Designing a minibinder against a MepB domain containing protein

The target is a MepB domain containing protein from Nocardiaceae: MASSVPMNADGFTWSTPIPESEGAEYGAHTLTVNGLPSVYRSAKTTPTKLGQFVTLWRRSEAGPIRPFDTSDGVALFVVKVCDEEHLGHFVFPTDTLVEHDIVSTNFSGGKRAIRVYPPWVTPTSVQAVRTQRWQKQHFGEFPDVFNSPDTSR

The binder starts as this sequence: QEEDEDLSLEELKEFALEKAIELFKMLKKNKTALELVEALIKNNEGEDEDDFVDDMIAILSMYLGVSFKGYSKKFMKLITKVIVKFILSQ

The two are predicted to dock like this:
């Protein structure tokens, strides 16, 4: 019965996240979402600007960190956002992040960190409003996925 | 420092230098944080100073586990300037 899996709040089935060898202490994990290879990152509020900061990098074979590239084989980027009153996740398809020059193509372009704007903030700058507009399409308010399978222990 | 609004500019610069030295020592021990800071500096050409400062503080807070709660924007700018100077002089 490979096609019938339990659903999360938004119709996604998430595997138990596996901590990455580098970055787990900052919330970096791998997982599958509906069987697709995915990565998990945790965003953090910052002192002066709305939204939250999240890093999205991989260690290159040559040693330096780099942006994610399409050749990395990641289908979905899961970004946890929370504050004292809210909890949610962005689930970004890789093609969306390529479109916005966050994931590189042929190792050209991309970013090692971005700001995400959950729907509970109201940015005022033109750039932040534009960014929130496309990001909100990928947002869902979910329970913390790390606490669901393991918190009973 | 909780609040820095009562400090003279010279006092504020001295405290910012002390804090930046502490943070730079921590950066040298955290390869990933250092690389993120270096990438931020490299890609900063033409960016807004306030955005750059906020991103720097975010990296330092997230990767070094330090808090900037209660620090003024002016103090965080001074810290940022000193850290950039240290990185570029290496």
């Amino acid at each position: 019965m490979a096609s019938s899996v339990p659903m999360n709040a938004d119709g996604f089935t998430w595997s138990t996240p596996i901590p990455e060898s580098e970055g787990a202490e900052y919330g970096a994990h791998t997982l599958t979402v509906n069987g697709l290879p995915s990565v998990y990152r945790s965003a953090k509020t910052t002192p002066t600007k709305l939204g939250q900061f999240v890093t999205l990098w991989r260690r290159s074979e040559a040693g330096p960190i780099r942006p994610f590239d399409t050749s990395d084989g990641v289908a979905l980027f899961v970004v946890k956002v929370c504050d004292e009153e809210h909890l949610g996740h962005f689930v970004f398809p890789t093609d969306t992040l390529v479109e916005h020059d966050i994931v590189s193509t042929n190792f050209s372009g991309g970013k090692r960190a971005i700001r995400v704007y959950p729907p509970w903030v109201t940015p005022t700058s033109v750039q932040a409003v534009r960014t929130q507009r496309w990001q909100k399409q990928h947002f869902g308010e979910f329970p913390d996925v790390f606490n669901s399978p393991d918190t009973s222990r | 420092q909780e609040e820095d609004e009562d400090l003279s500019l010279e006092e504020l610069k001295e405290f910012a230098l002390e804090k930046a030295i502490e943070l730079f020592k921590m950066l040298k021990k955290n390869k990933t944080a250092l690389e993120l800071v270096e990438a931020l500096i490299k890609n900063n050409e033409g960016e807004d100073e306030d955005d750059f400062v906020d991103d720097m503080i975010a990296i330092l807070s997230m990767y070094l586990g330090v808090s900037f709660k209660g620090y003024s924007k002016k103090f965080m700018k001074l810290i940022t300037k000193v850290i950039v100077k240290f990185i570029l002089s290496q």

All structures and effects on binding described here come from computational prediction, and none from a laboratory experiment.

What happens when the starting binder takes the swaps T32M and Y63L? Predicted binding is weaker, so the start remains the running best. In binder helix 2, T32 hydrogen bonds to the target's E22 and R59, whereas methionine only rests against target Y26 and W57. In helix 3, leucine still reaches target Y26 but loses the tyrosine's hydrogen bonds to target T55 and W57. The missing polar bonds probably explain the decline, though neither swap can be blamed alone.

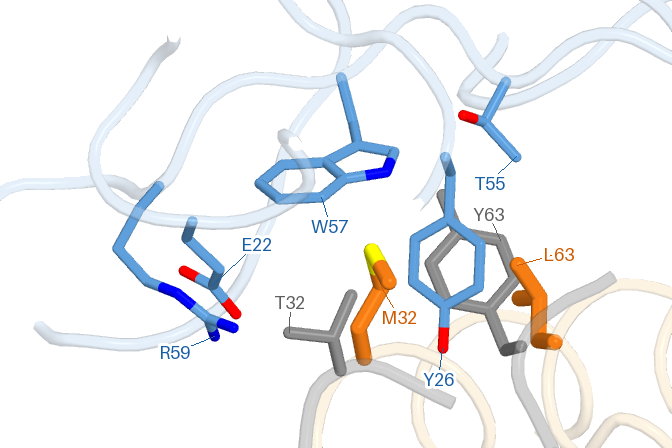
T32M and Y63L are shown near target E22, Y26, T55, W57 and R59, with old side chains gray, new ones orange and target residues blue. These views use one predicted model apiece and draw its polar contacts as dashes; the text goes by what most predictions agree on, which may be fewer bonds.

How does a candidate with E45Y and D55Q fare? The modelled interface improves, and both swaps enter the running best. Binder loop position 45 has no steady target contact before or after. In helix 3, glutamine 55 stays against the target's F53 but gives up the salt bridge to its R115. The binder's other acids rearrange: D51 moves from target K49 to R115, and D48 pairs with K49. A charge at 55 thus seems dispensable, although the contacts leave the source of the gain unclear.

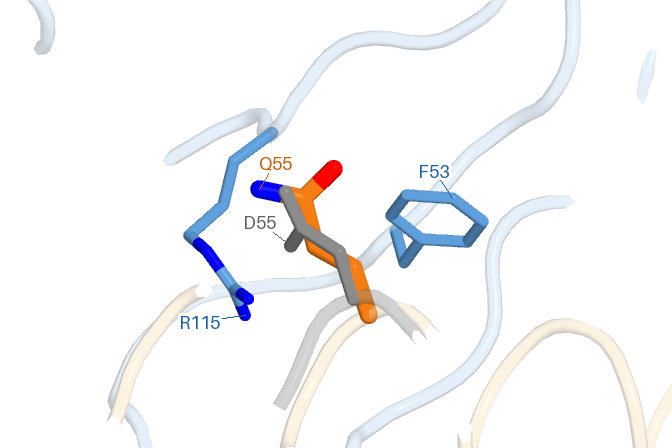
D55Q is shown beside target F53 and R115.

What do D54Y and M62E, both in helix 3, do to this design? They are predicted to destabilize the complex greatly and are dropped. The binder's D54 hydrogen bonds to target T46 and T48 and forms a salt bridge with target R115, while tyrosine merely leans on T48. Glutamate 62 gains a salt bridge to target K44 but loses methionine's contact with target F53. The new ion pair apparently cannot repay these losses.

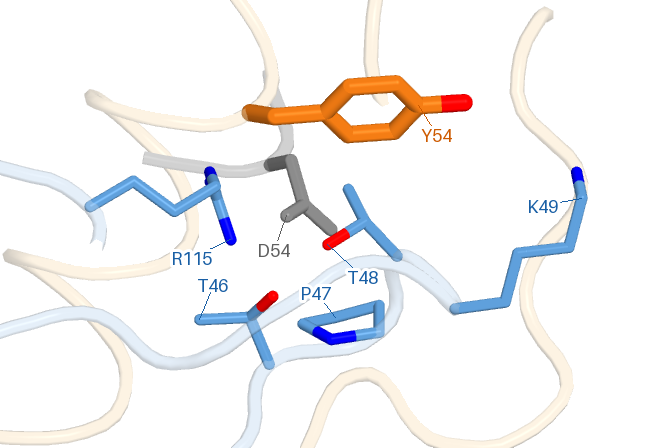
D54Y is shown among target T46, P47, T48, K49 and R115.

And if the swaps are N30K and T32Y? Predicted binding is much weaker, and the running best stands. Lysine at binder loop position 30 preserves the hydrogen bond to target Y26. Tyrosine 32 lies against target E22, Y26 and W57 without threonine's hydrogen bonds. The binder's E35 and Y63 also lose hydrogen bonds, to target I65 and W57 respectively, which suggests that the added bulk disturbs the surrounding fit.

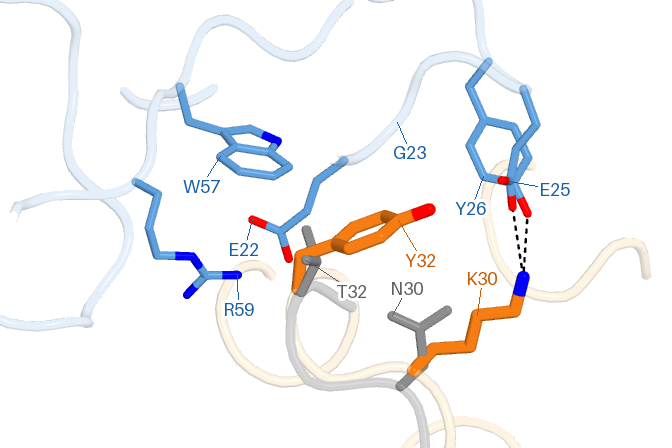
T32Y and N30K are shown with target E22, E25, Y26, W57 and R59.

Where do Q55S and S61I in helix 3 lead? Predicted binding is stronger, and this candidate becomes the running best. Serine 55 still touches target F53. The binder's S61 has no steady partner in the preceding design, but isoleucine reaches target K44 and P47. Covering the proline ring and the lysine's hydrocarbon stem plausibly helps, even as binder D48 and D51 lose their respective salt bridges to target K49 and R115. The credit belongs to the swaps jointly.

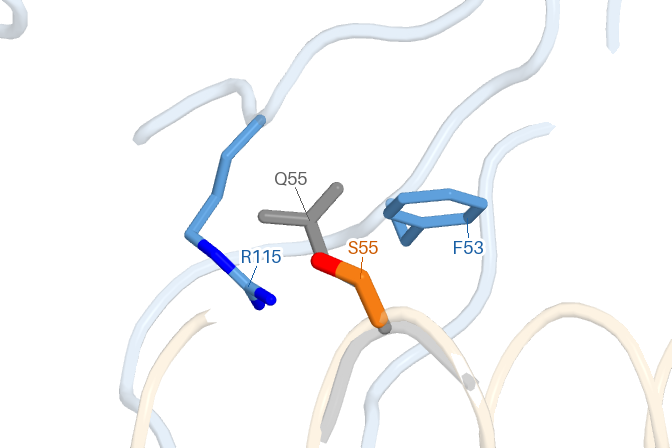
Q55S is shown next to target F53 and R115.

What about I21K in helix 1 with M56V in helix 3? Predicted binding is essentially unchanged, and neither swap is kept. Neither position contacts the target steadily in either form, which may be why they matter little. New contacts from binder E35 to target P64 and from binder D54 to target T48 bring no evident benefit.

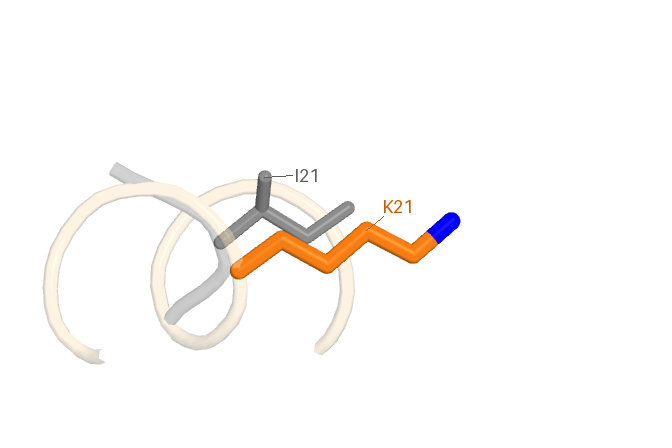
I21K is shown with no target residue near enough to draw.

How does helix 3 respond to D51Q and A58L? The modelled interface deteriorates sharply, so both are discarded. Glutamine 51 trades a salt bridge with target K49 for hydrogen bonds to target R115, Y117 and S125. Leucine 58 keeps alanine's contacts with target T46 and F53 and adds K44. Farther off, however, binder N30 and T32 lose their hydrogen bonds to target Y26 and E22. The larger side chains may shift the whole binder, buying local contacts at a cost elsewhere.

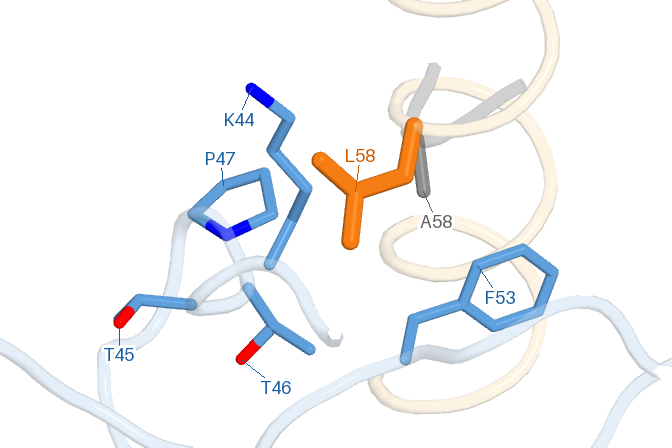
A58L is shown with target K44, T45, T46, P47 and F53.

What follows from L36K in helix 2 and K73R in helix 4? Predicted binding is far weaker, and the running best holds. Beforehand, binder L36 nestles against target T55, W57 and I65, and binder K73 touches target T48. The candidate cannot be placed reliably on the target, so its contacts are unknown. Putting a charge into a largely nonpolar patch is a likely cause, but the arginine's share is untested.

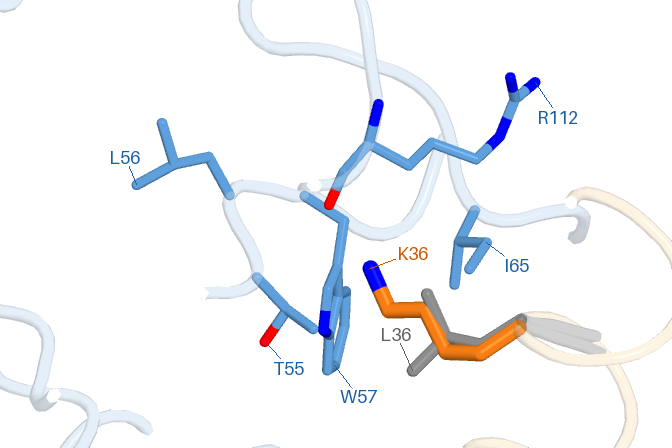
L36K, overlaid on the earlier design's pose, is shown with target T55, L56, W57, I65 and R112.

What is the effect of S55L with Y63I? The pair is predicted to destabilize the complex markedly and is set aside. Leucine 55 touches target R115 as well as F53. Isoleucine 63 retains only target Y26, having no hydroxyl to bond with target T55 and W57. Binder N30, L36 and I61 also lose contacts. Together with the earlier Y63L candidate, this suggests that a plain hydrophobic side chain cannot replace the tyrosine.

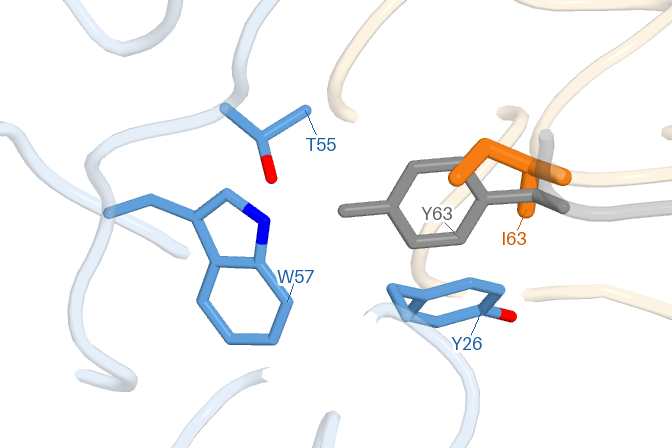
Y63I is shown beside target Y26, T55 and W57.

How do N43Y in helix 2 and D50Y in helix 3 play out? The modelled interface deteriorates, and neither is carried forward. Binder position 43 only grazes target R112 with either side chain. Position 50 brushes target K49, and as tyrosine also T48. The rings find no firm partner, and such faint contacts do not explain the decline.

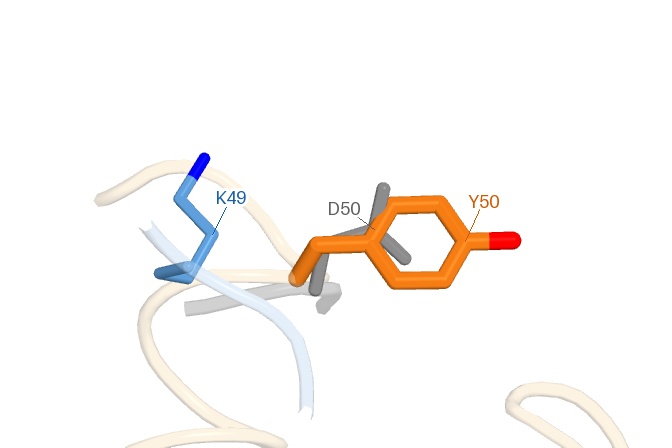
D50Y is shown near target K49.

What if N30K is paired with I61S? Predicted binding is much weaker, leaving the running best in place. This time lysine 30 forms a salt bridge with target E25 instead of the hydrogen bond to target Y26. Serine 61 gives up isoleucine's packing against target K44 and P47. That fits a useful role for the isoleucine, but N30K could also be responsible.

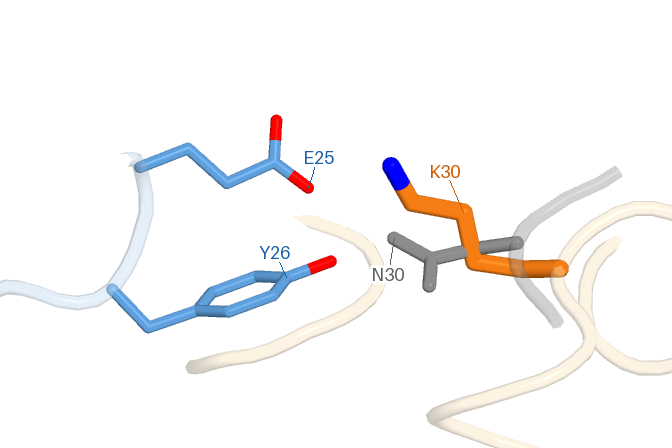
N30K is shown with target E25 and Y26.

What comes of D54L and I57V in helix 3? The modelled interface deteriorates badly, and the candidate is dropped. Valine 57 keeps the contact with target P47. Leucine 54 resembles aspartate in shape but only touches target T48, losing the hydrogen bonds to target T46, T48 and K49 and the salt bridge to R115. Losing that polar network is the likelier cause.

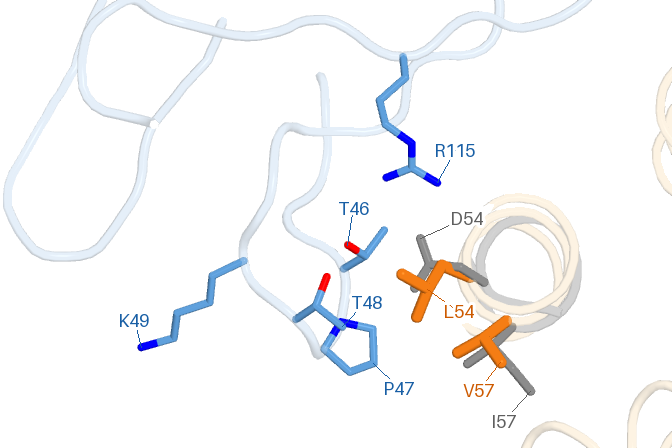
D54L and I57V are shown among target T46, P47, T48, K49 and R115.

How does the complex take D54K with Y63L? These swaps are predicted to destabilize it severely and are not kept. No dependable binding arrangement emerges, so only the old contacts offer clues. Lysine 54 would put a positive charge beside target K49 and R115, while leucine 63 could not supply the hydrogen bonds to target T55 and W57.

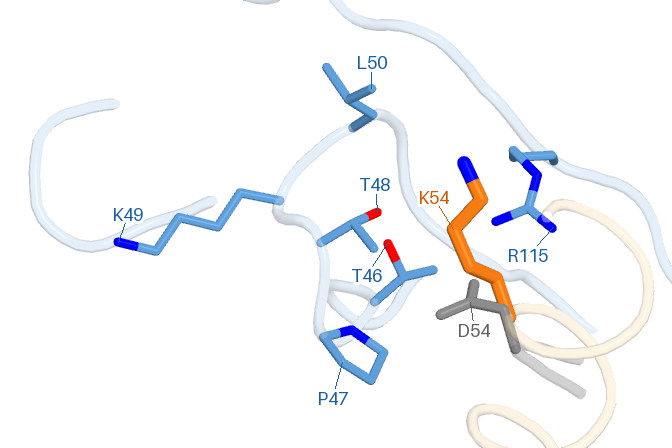
D54K is shown with target T46, P47, T48, K49, L50 and R115.

What do E35W in helix 2 and D54G in helix 3 bring? Predicted binding is far weaker, so the running best stays. The binder's E35 forms a salt bridge with target R59 and hydrogen bonds to the backbone of target I65. Tryptophan replaces these bonds with packing along target G63, P64 and I65. Glycine 54 manages only a backbone hydrogen bond to target T48. Removing both acidic anchors probably outweighs the added packing.

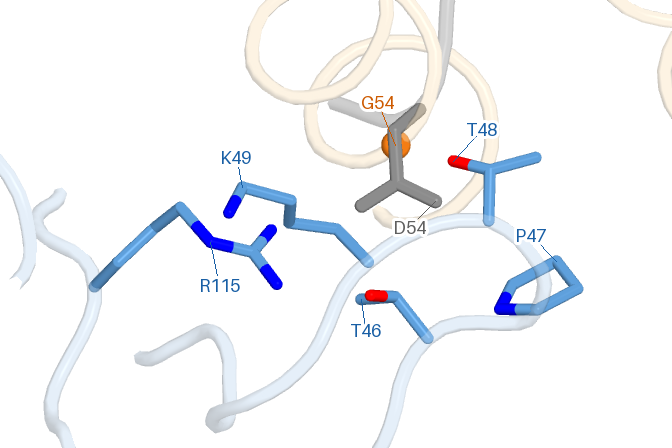
D54G is shown beside target T46, P47, T48, K49 and R115.

And what of E35S with A39I, both in helix 2? The modelled interface deteriorates greatly, and neither swap is adopted. Serine 35 hydrogen bonds to target R59 but lacks glutamate's salt bridge and its bond to the target's I65 backbone. Isoleucine 39 adds target I65 to alanine's contact with R112, while binder T32 loses its bond to target R59. Lost charge, added bulk or both may be responsible.

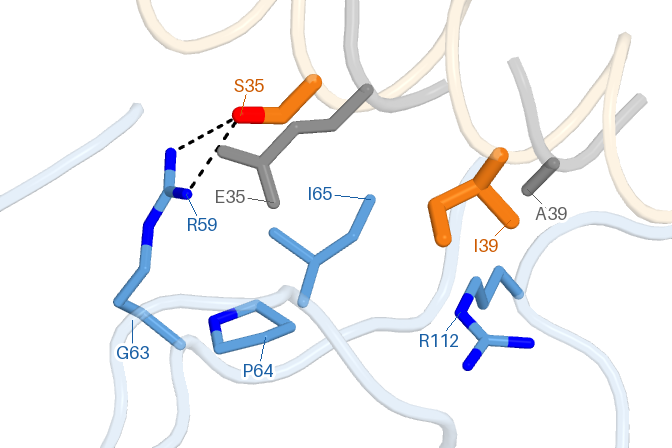
E35S and A39I are shown with target R59, G63, P64, I65 and R112.

The best design overall carries E45Y, S61I and serine at 55, reached through D55Q and then Q55S. Its predicted binding is much stronger than the start's, and its interface is modelled with confidence.

Its sequence is: QEEDEDLSLEELKEFALEKAIELFKMLKKNKTALELVEALIKNNYGEDEDDFVDSMIAILIMYLGVSFKGYSKKFMKLITKVIVKFILSQ

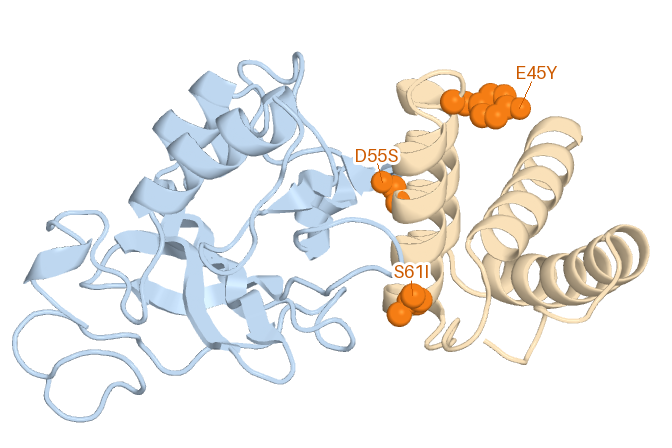
The final complex is shown with the target pale blue, the binder pale orange and side chains that differ from the start as orange spheres.

What, then, does this target want from a binder? Because the swaps come in pairs, each preference is an inference. On binder helix 3, the predictions favor aspartate at 54 to bond with the target's T46 to K49 loop and R115, and tyrosine at 63 to pack against target Y26 while bonding to T55 and W57. Between them, they favor a small neutral residue at 55 and a nonpolar face of I57, A58, I59, I61 and M62 over the target's K44, P47 and F53.

In and just before binder helix 2, the predictions favor compact hydrogen bonding side chains at 30 and 32, glutamate at 35 opposite target R59, leucine at 36 against target W57 and I65, and alanine at 39. They disfavor trading the polar anchors for hydrophobic bulk, placing lysine at 30, 36 or 54, enlarging the alanines at 39 and 58, and adding aromatic rings at the fringe positions 43 and 50.